Interviewer: The site on this GPW/gp25 family protein from an unclassified Roseomonas mixes exposed leucines with acidic and basic side chains. How does an antibody cover the greasy parts while accommodating the charges?

The target sequence is: MIGTQAKPLRGVRLPLVGPTGWGWIADPEAADQAVRAVLLTEPGERIGRPLFGAGLRRFLFQPNSLETRTRMRLTIEEAMARDLPRLKLEGVEIMTAPREPERLEITVRFRIPGSAVPQAATVGLNLQGGG

The starting antibody Fv is: VH: EVQLVQSGAEVKKPGESLKISCKGSGYTFTSAYMHWVRQAPGQRLEWMGSIVLDDSLTAYNQKFKDRFVFSLDTSVSTAYLQISSLKAEDTAVYYCARRLSVKIDYWGQGTTVTVSS VL: DIQMTQSPSSVSASVGDRVTITCSASQGIVYNVNWYQQKPGKAPKLLIYHDDDLYSGVPSRFSGSGSGTDFTLTISSLQPEDFATYYCQYLDPRMATFGGGTKLEIK

The predicted pose of the binder on its target:
């Protein structure tokens, strides 16, 4: 829930045509915040972009199984392709937190177009809903 | 090193069935998608579908939803393509290929299937 | 349902020539386009992924570019080993579609 109402990335910054064609996405901090927004947003929460967000709350109260984690990974990959198609997705990893069998650590690895430097965004998700 | 090793060539008659295997090694098998690609003699590559984990996470090209079934045995890191009611037009080379994220970077050597009466 | 229309279907060229192969997507926003080289009797080899990223071990004479629905593979100076068939591919998390292929032949 925290982070679904994060302030806009870099204020009123719009995508600009620069060397890569995406001015605000070329900013590493803005890209990180955009990826976190995808991970923490449910579809219907953003006015004007009703399909935005991975919708990970659908997995609450499901067992922490290989099937659940694989469905989550596919869901995140689909959301990244839909919501942030210009970021180059490198991978999505979902790991169980040490000694916390209901807590997942979700890491999305990506690159900004025109950059060889990889980035990662990590969020936590408690399958029991509390955090 | 990542490797995909497919079962050997098959010669079959129309109406028979076959099952092609694709054994992956050198990577975490359950972390990647397995794709199946067909190429009839002299023809283009044709995507058949993909699988990860089980049937509920399986995608088929609509052309191949009838007689073609993908499956996995994760305990032996092996993907399978089963073809039933074989037809002459099923004559082709069948490839398995691993996808990790947006890359399909490792391919099996291909399994040649010949269906003739 | 994205279709990839690849052109030309074949091209004759000499060693040292610059060759450009194009691929057009049937729909506007394309997530990821890859390029493959295939020699007779062999499995395809990945050359380019993410529209313009060179795969590890691929010579730098290969490059990709793309805009909107139009994507291009360029070989800047053909070598004898480059005569093969080339395929573009649309790829997203749940589907893939290959172009019809371009056979690159020695002139």
């Amino acid at each position: 829930m925290i982070g679904t109402q994060a302030k806009p990335l870099r204020g009123v910054r719009l995508p600009l045509v620069g060397p890569t064609g995406w001015g605000w996405i070329a900013d590493p901090e803005a890209a990180d915040q955009a990826v976190r927004a995808v991970l923490l947003t449910e579809p219907g929460e953003r006015i004007g972009r009703p399909l935005f967000g991975a919708g990970l709350r659908r997995f609450l109260f499901q067992p922490n199984s290989l099937e659940t984690r694989t469905r989550m990974r596919l869901t995140i990959e689909e959301a990244m392709a839909r919501d942030l198609p210009r970021l180059k997705l490198e991978g999505v990893e979902i790991m169980t937190a040490p000694r916390e069998p209901e807590r997942l650590e979700i890491t999305v690895r990506f690159r900004i177009p025109g950059s060889a430097v990889p980035q990662a965004a990590t969020v936590g998700l408690n399958l029991q809903g509390g955090g | 090193e990542v490797q995909l090793v497919q079962s050997g060539a098959e010669v079959k008659k129309p109406g028979e069935s076959l099952k092609i295997s694709c054994k992956g090694s050198g990577y975490t098998f359950t972390s990647a998608y397995m794709h199946w690609v067909r190429q009839a003699p002299g023809q283009r590559l044709e995507w058949m579908g993909s699988i990860v984990l089980d049937d509920s996470l399986t995608a088929y090209n609509q052309k191949f939803k009838d007689r073609f079934v993908f499956s996995l045995d994760t305990s032996v890191s092996t993907a399978y393509l089963q073809i039933s009611s074989l037809k002459a037009e099923d004559t082709a080379v069948y490839y398995c290929a691993r996808r990790l994220s947006v890359k399909i970077d490792y391919w099996g050597q291909g399994t040649t299937v010949t269906v003739s009466s | 349902d994205i279709q990839m229309t690849q052109s030309p279907s074949s091209v004759s060229a000499s060693v040292g020539d610059r060759v450009t192969i194009t691929c057009s997507a049937s729909q506007g926003i394309v997530y990821n386009v890859n390029w493959y080289q295939q020699k007779p009797g062999k499995a395809p080899k990945l050359l380019i992924y993410h529209d313009d990223d060179l795969y590890s071990g691929v010579p730098s004479r290969f490059s990709g570019s793309g805009s909107g629905t139009d994507f291009t593979l360029t070989i800047s100076s053909l070598q004898p080993e480059d005569f093969a068939t080339y395929y573009c591919q649309y790829l997203d998390p749940r589907m893939a579609t290959f172009g019809g292929g371009t056979k690159l032949e020695i002139k």

Designer: That is the problem each mutant tests. All structures and binding changes here are computed from modelled interfaces, not measured. H: and L: mark the antibody's heavy and light chains, each numbered sequentially, and residues without a prefix belong to the target.

Interviewer: Take H:L57→K + L:R94→I. The leucine, in CDR-H2, rests on T70 and R71. The arginine, in CDR-L3, lies against L74 and forms a salt bridge with E78.

Designer: This mutant comes out far behind the starting design in the prediction. It has no reliable pose, so its contacts are unknown. Putting lysine near R71 and removing the partner of E78 could both be costly.

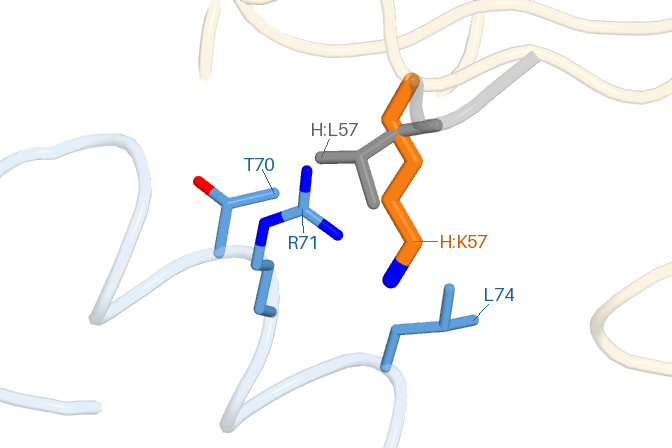
H:L57→K is shown near T70, R71 and L74, with the old side chain gray, the new one orange and target residues blue. Here and below, any dashes link polar atoms that lie close in one sampled model; the discussion ignores those that don't recur across predictions.

Interviewer: What about H:D54→E + L:D52→E? The first aspartate sits near the like-charged E67, and the second, in CDR-L2, pairs with K88.

Designer: The prediction again puts the mutant far behind the start, with no trustworthy placement. Both charges are preserved, so the extra length may matter at one position or both.

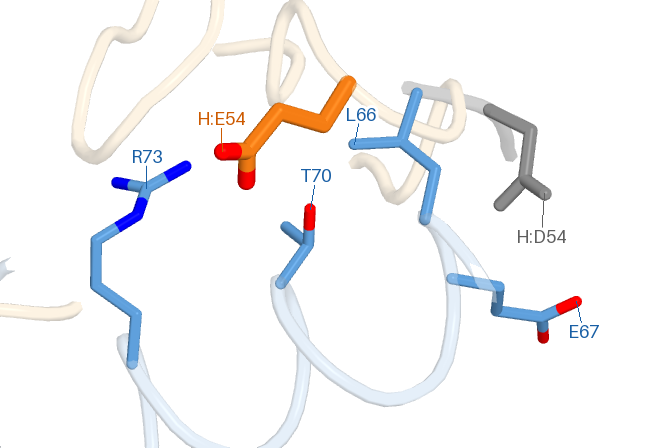
H:D54→E is shown with target residues L66, E67, T70 and R73.

Interviewer: And H:T30→I, where the CDR-H1 threonine touches L66?

Designer: It comes out ahead in the prediction and becomes the current lead. Isoleucine keeps the contact, and trading a hydroxyl for hydrocarbon plausibly suits a leucine neighbor. The surroundings also adjust: H:V52 gains L74 and H:L53 gains R71, while H:L57 loosens from R71. The hydrogen bonds from H:Y33 to E77 and H:S56 to R71 disappear.

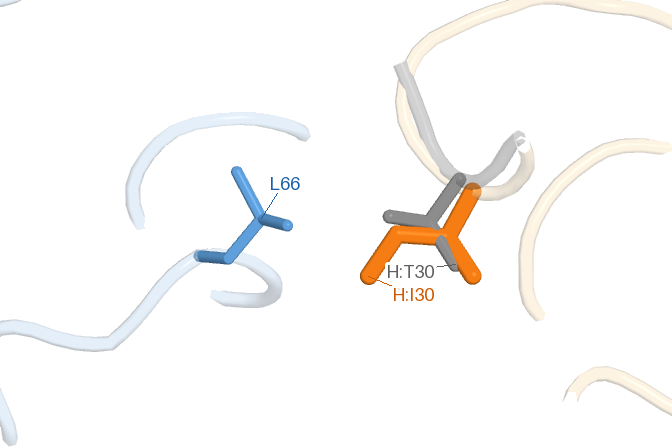
H:T30→I is shown beside target L66.

Interviewer: With that retained, consider H:S101→I + H:V102→L in CDR-H3. The serine only grazes E77, L89, E90 and G91, and the valine brushes L89.

Designer: The mutant is about level in the prediction, so the current lead stays. H:I101 settles against L89, E90 and G91, H:L102 finds no lasting contact, and H:R99 gains a salt bridge to E77. These added contacts bring no clear predicted benefit.

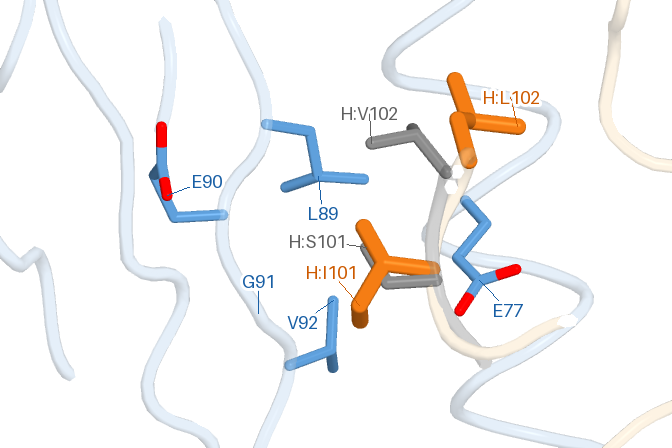
H:S101→I + H:V102→L is shown with target E77, L89, E90, G91 and V92.

Interviewer: How does L:Y31→K fare? That CDR-L1 tyrosine lies against A81 and P85.

Designer: It falls behind the current lead in the prediction. Lysine makes no stable contact with the target. A broad ring probably covers this small nonpolar patch better than a flexible, charged chain does.

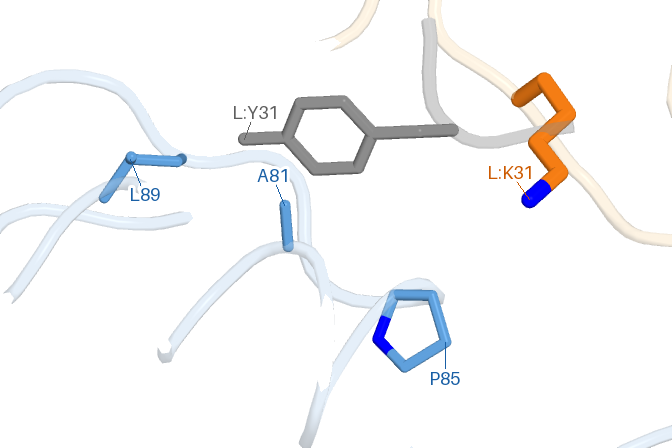
L:Y31→K is shown with target A81, P85 and L89.

Interviewer: Next is H:D54→S + L:I29→L. In the current lead, the aspartate is still near E67 but also pairs with R71. The isoleucine, in CDR-L1, touches P85.

Designer: This pair lands far behind in the prediction. H:S54 touches T70 but cannot make the salt bridge, and H:L53 loses T70 and R71. L:L29 leaves the target, with L:V30 taking over at P85. Weakened CDR-H2 contacts could explain the drop, though either replacement may contribute.

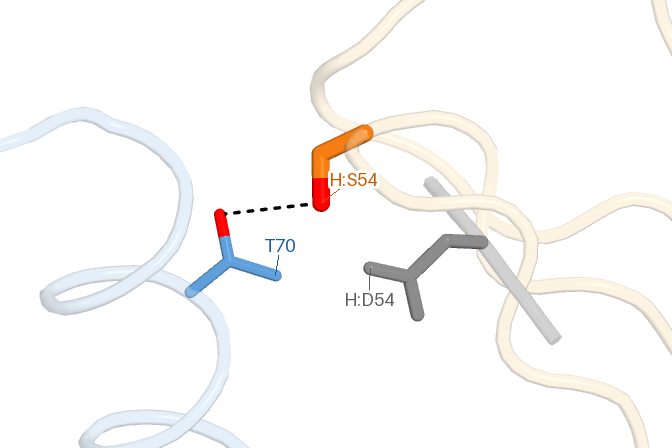
H:D54→S is shown beside target T70.

Interviewer: What if H:D54→W is made alone, at that same position near E67 and R71?

Designer: In the prediction it comes out behind. Tryptophan lies against R71, but the charge pair is gone. Farther away, L:Y31 moves from A81 to R86, and L:H50 loses a backbone hydrogen bond with K88. I infer that pairing with R71 is worth more than relieving the repulsion from E67.

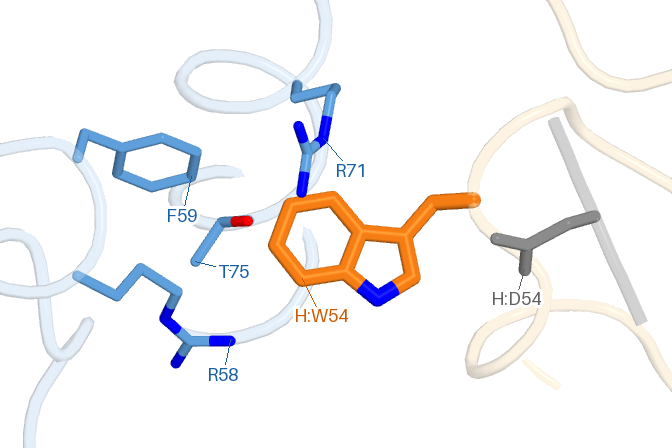
H:D54→W is shown with target R58, F59, R71 and T75.

Interviewer: Consider H:S101→I + L:N32→K. The serine has its faint contacts with E77, L89, E90 and G91, while the CDR-L1 asparagine has no regular partner on the target.

Designer: The combination comes out ahead in the prediction, and both replacements enter the current lead. H:I101 fits against all four residues, whereas L:K32 just brushes A81. L:Y31 shifts from A81 and P85 to R86 and K88, and L:H50 loses a backbone hydrogen bond with K88. Fuller packing may help, but H:I101 brought no clear gain in its earlier pairing, so neither replacement can take sole credit.

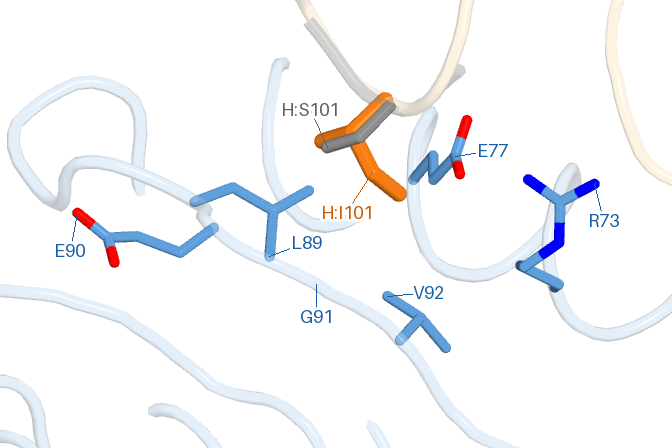
H:S101→I is shown with target R73, E77, L89, E90, G91 and V92.

Interviewer: On that background, what does H:V102→L do alone? The valine still only skims L89.

Designer: The prediction has it roughly even with the current lead, and it is not kept. Leucine again makes no persistent contact, suggesting that this position contributes little to the interface.

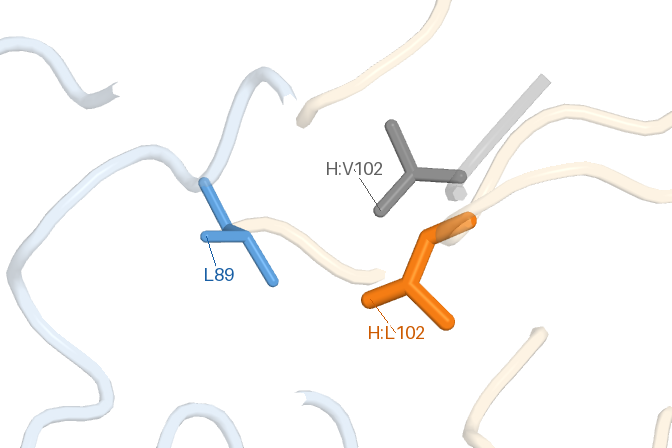
H:V102→L is shown near target L89.

Interviewer: Then H:Y33→G + H:L57→M? The CDR-H1 tyrosine rests on L74, and the leucine now makes only glancing contact with R71 and L74.

Designer: That mutant trails far behind in the prediction. Methionine reaches L74, but glycine no longer touches the target. Removing the ring probably uncovers nonpolar surface and may loosen the loop, although its effect is not isolated here.

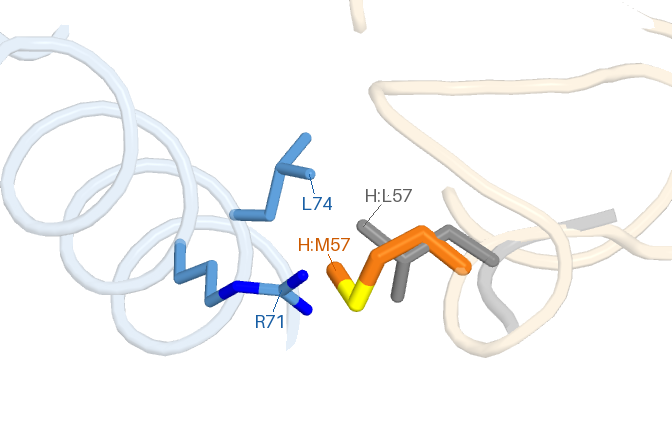
H:L57→M is shown with target R71 and L74.

Interviewer: How about H:L57→Q alone, replacing that light touch on R71 and L74?

Designer: It comes out about level in the prediction, leaving the current lead in place. Glutamine grazes R71, and H:D54 loses both its salt bridge to R71 and its proximity to E67. Those changes may offset each other, which cautions against treating the bridge as indispensable.

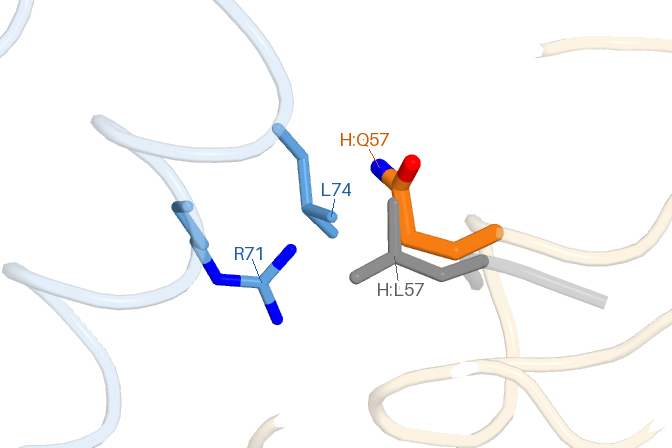
H:L57→Q is shown with target R71 and L74.

Interviewer: Take H:S31→H + L:D52→T. The CDR-H1 serine has a backbone hydrogen bond with R73, and the aspartate pairs with K88.

Designer: Here the prediction places the mutant behind the current lead. Histidine preserves the backbone bond, while threonine hardly reaches K88. The lost salt bridge is the likelier cause, though a cost from histidine cannot be excluded.

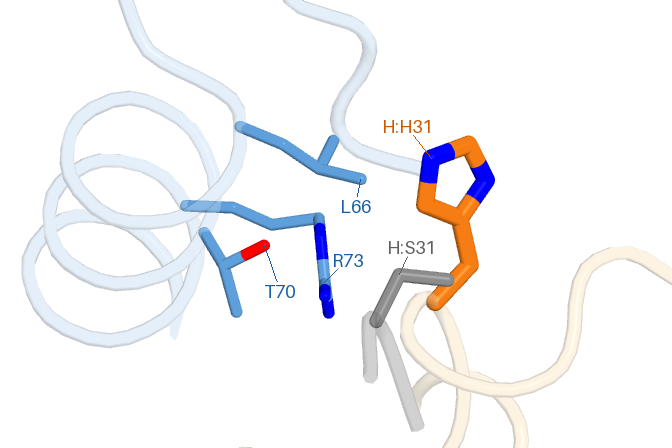
H:S31→H is shown with target L66, T70 and R73.

Interviewer: What happens with H:L57→F + L:R94→I? The leucine skims R71 and L74, and the arginine both lies against E78 and pairs with its charge.

Designer: It comes out behind in the prediction, and the pose shifts. Phenylalanine contacts R71, L74 and E78, but L:I94 has no firm contact. H:L53 gains L74, L:Y31 trades R86 for A81 and R82, and H:I101 loses E77 and G91. Both mutants carrying L:R94→I fare poorly, which suggests that E78 needs its partner, but both also change H:L57.

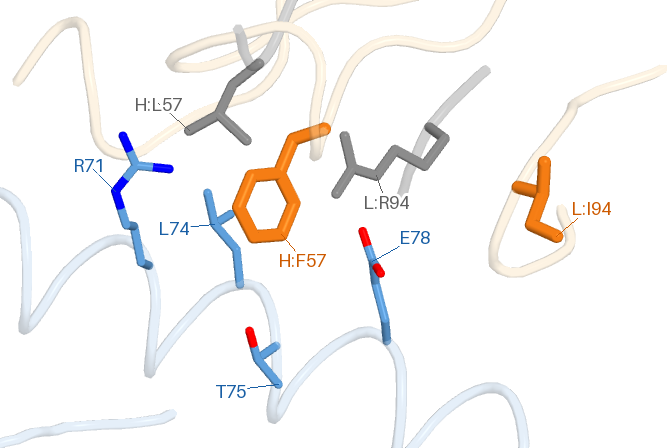
H:L57→F + L:R94→I is shown with target R71, L74, T75 and E78.

Interviewer: And H:V52→I + L:D53→R? The CDR-H2 valine touches L74. The CDR-L2 aspartate bridges to K88 and R111, with the like-charged E90 nearby.

Designer: The prediction leaves this mutant far behind. H:I52 keeps L74. L:R53 pairs with E90 and lies against R111, but gives up both original bridges and brings positive charges together. L:Y31 also gains L87, and H:I101 loses E77. The charge reversal is the probable culprit, though it is not tested alone.

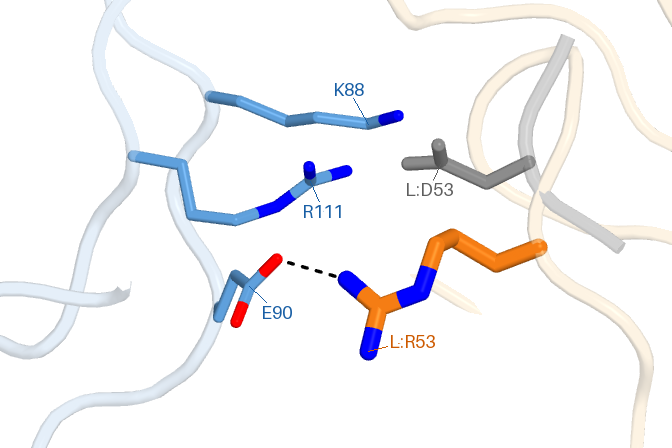
L:D53→R is shown with target K88, E90 and R111.

Interviewer: Which design is best overall?

Designer: The one carrying H:T30→I + H:S101→I + L:N32→K. It comes out ahead of the start in the prediction, with a confidently modelled interface.

Its sequence is: VH: EVQLVQSGAEVKKPGESLKISCKGSGYTFISAYMHWVRQAPGQRLEWMGSIVLDDSLTAYNQKFKDRFVFSLDTSVSTAYLQISSLKAEDTAVYYCARRLIVKIDYWGQGTTVTVSS VL: DIQMTQSPSSVSASVGDRVTITCSASQGIVYKVNWYQQKPGKAPKLLIYHDDDLYSGVPSRFSGSGSGTDFTLTISSLQPEDFATYYCQYLDPRMATFGGGTKLEIK

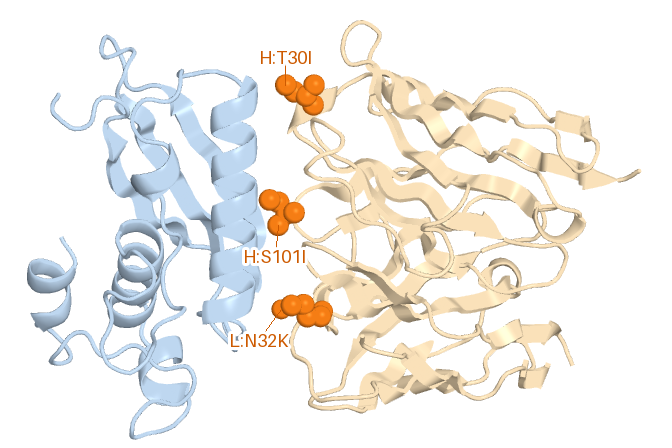
The whole final complex is shown with the target pale blue, the binder pale orange and the side chains that differ from the start as orange spheres.

Interviewer: So what does this target want from a binder?

Designer: The predictions favor nonpolar cover along the helical face: H:I30 on L66, H:Y33 and H:V52 on L74, and H:L53 on T70 and R71. H:I101 spans E77 and the L89 to G91 strand, with its predicted benefit seen only alongside L:K32. The ring of L:Y31 lies against R86 and K88.

Around that packing, they favor matched charges: short acidic side chains at L:D52 and L:D53 for K88 and R111, H:D54 facing R71, and L:R94 facing E78. H:L57 tolerates glutamine and H:V102 tolerates leucine, without predicted gain.

The predictions argue against lysine at L:Y31 and tryptophan at H:D54. Less certainly, since the evidence comes from paired replacements, they argue against removing the H:Y33 ring, lengthening both H:D54 and L:D52, stripping the charge from L:D52 or L:R94, and placing a positive side chain beside K88 and R111.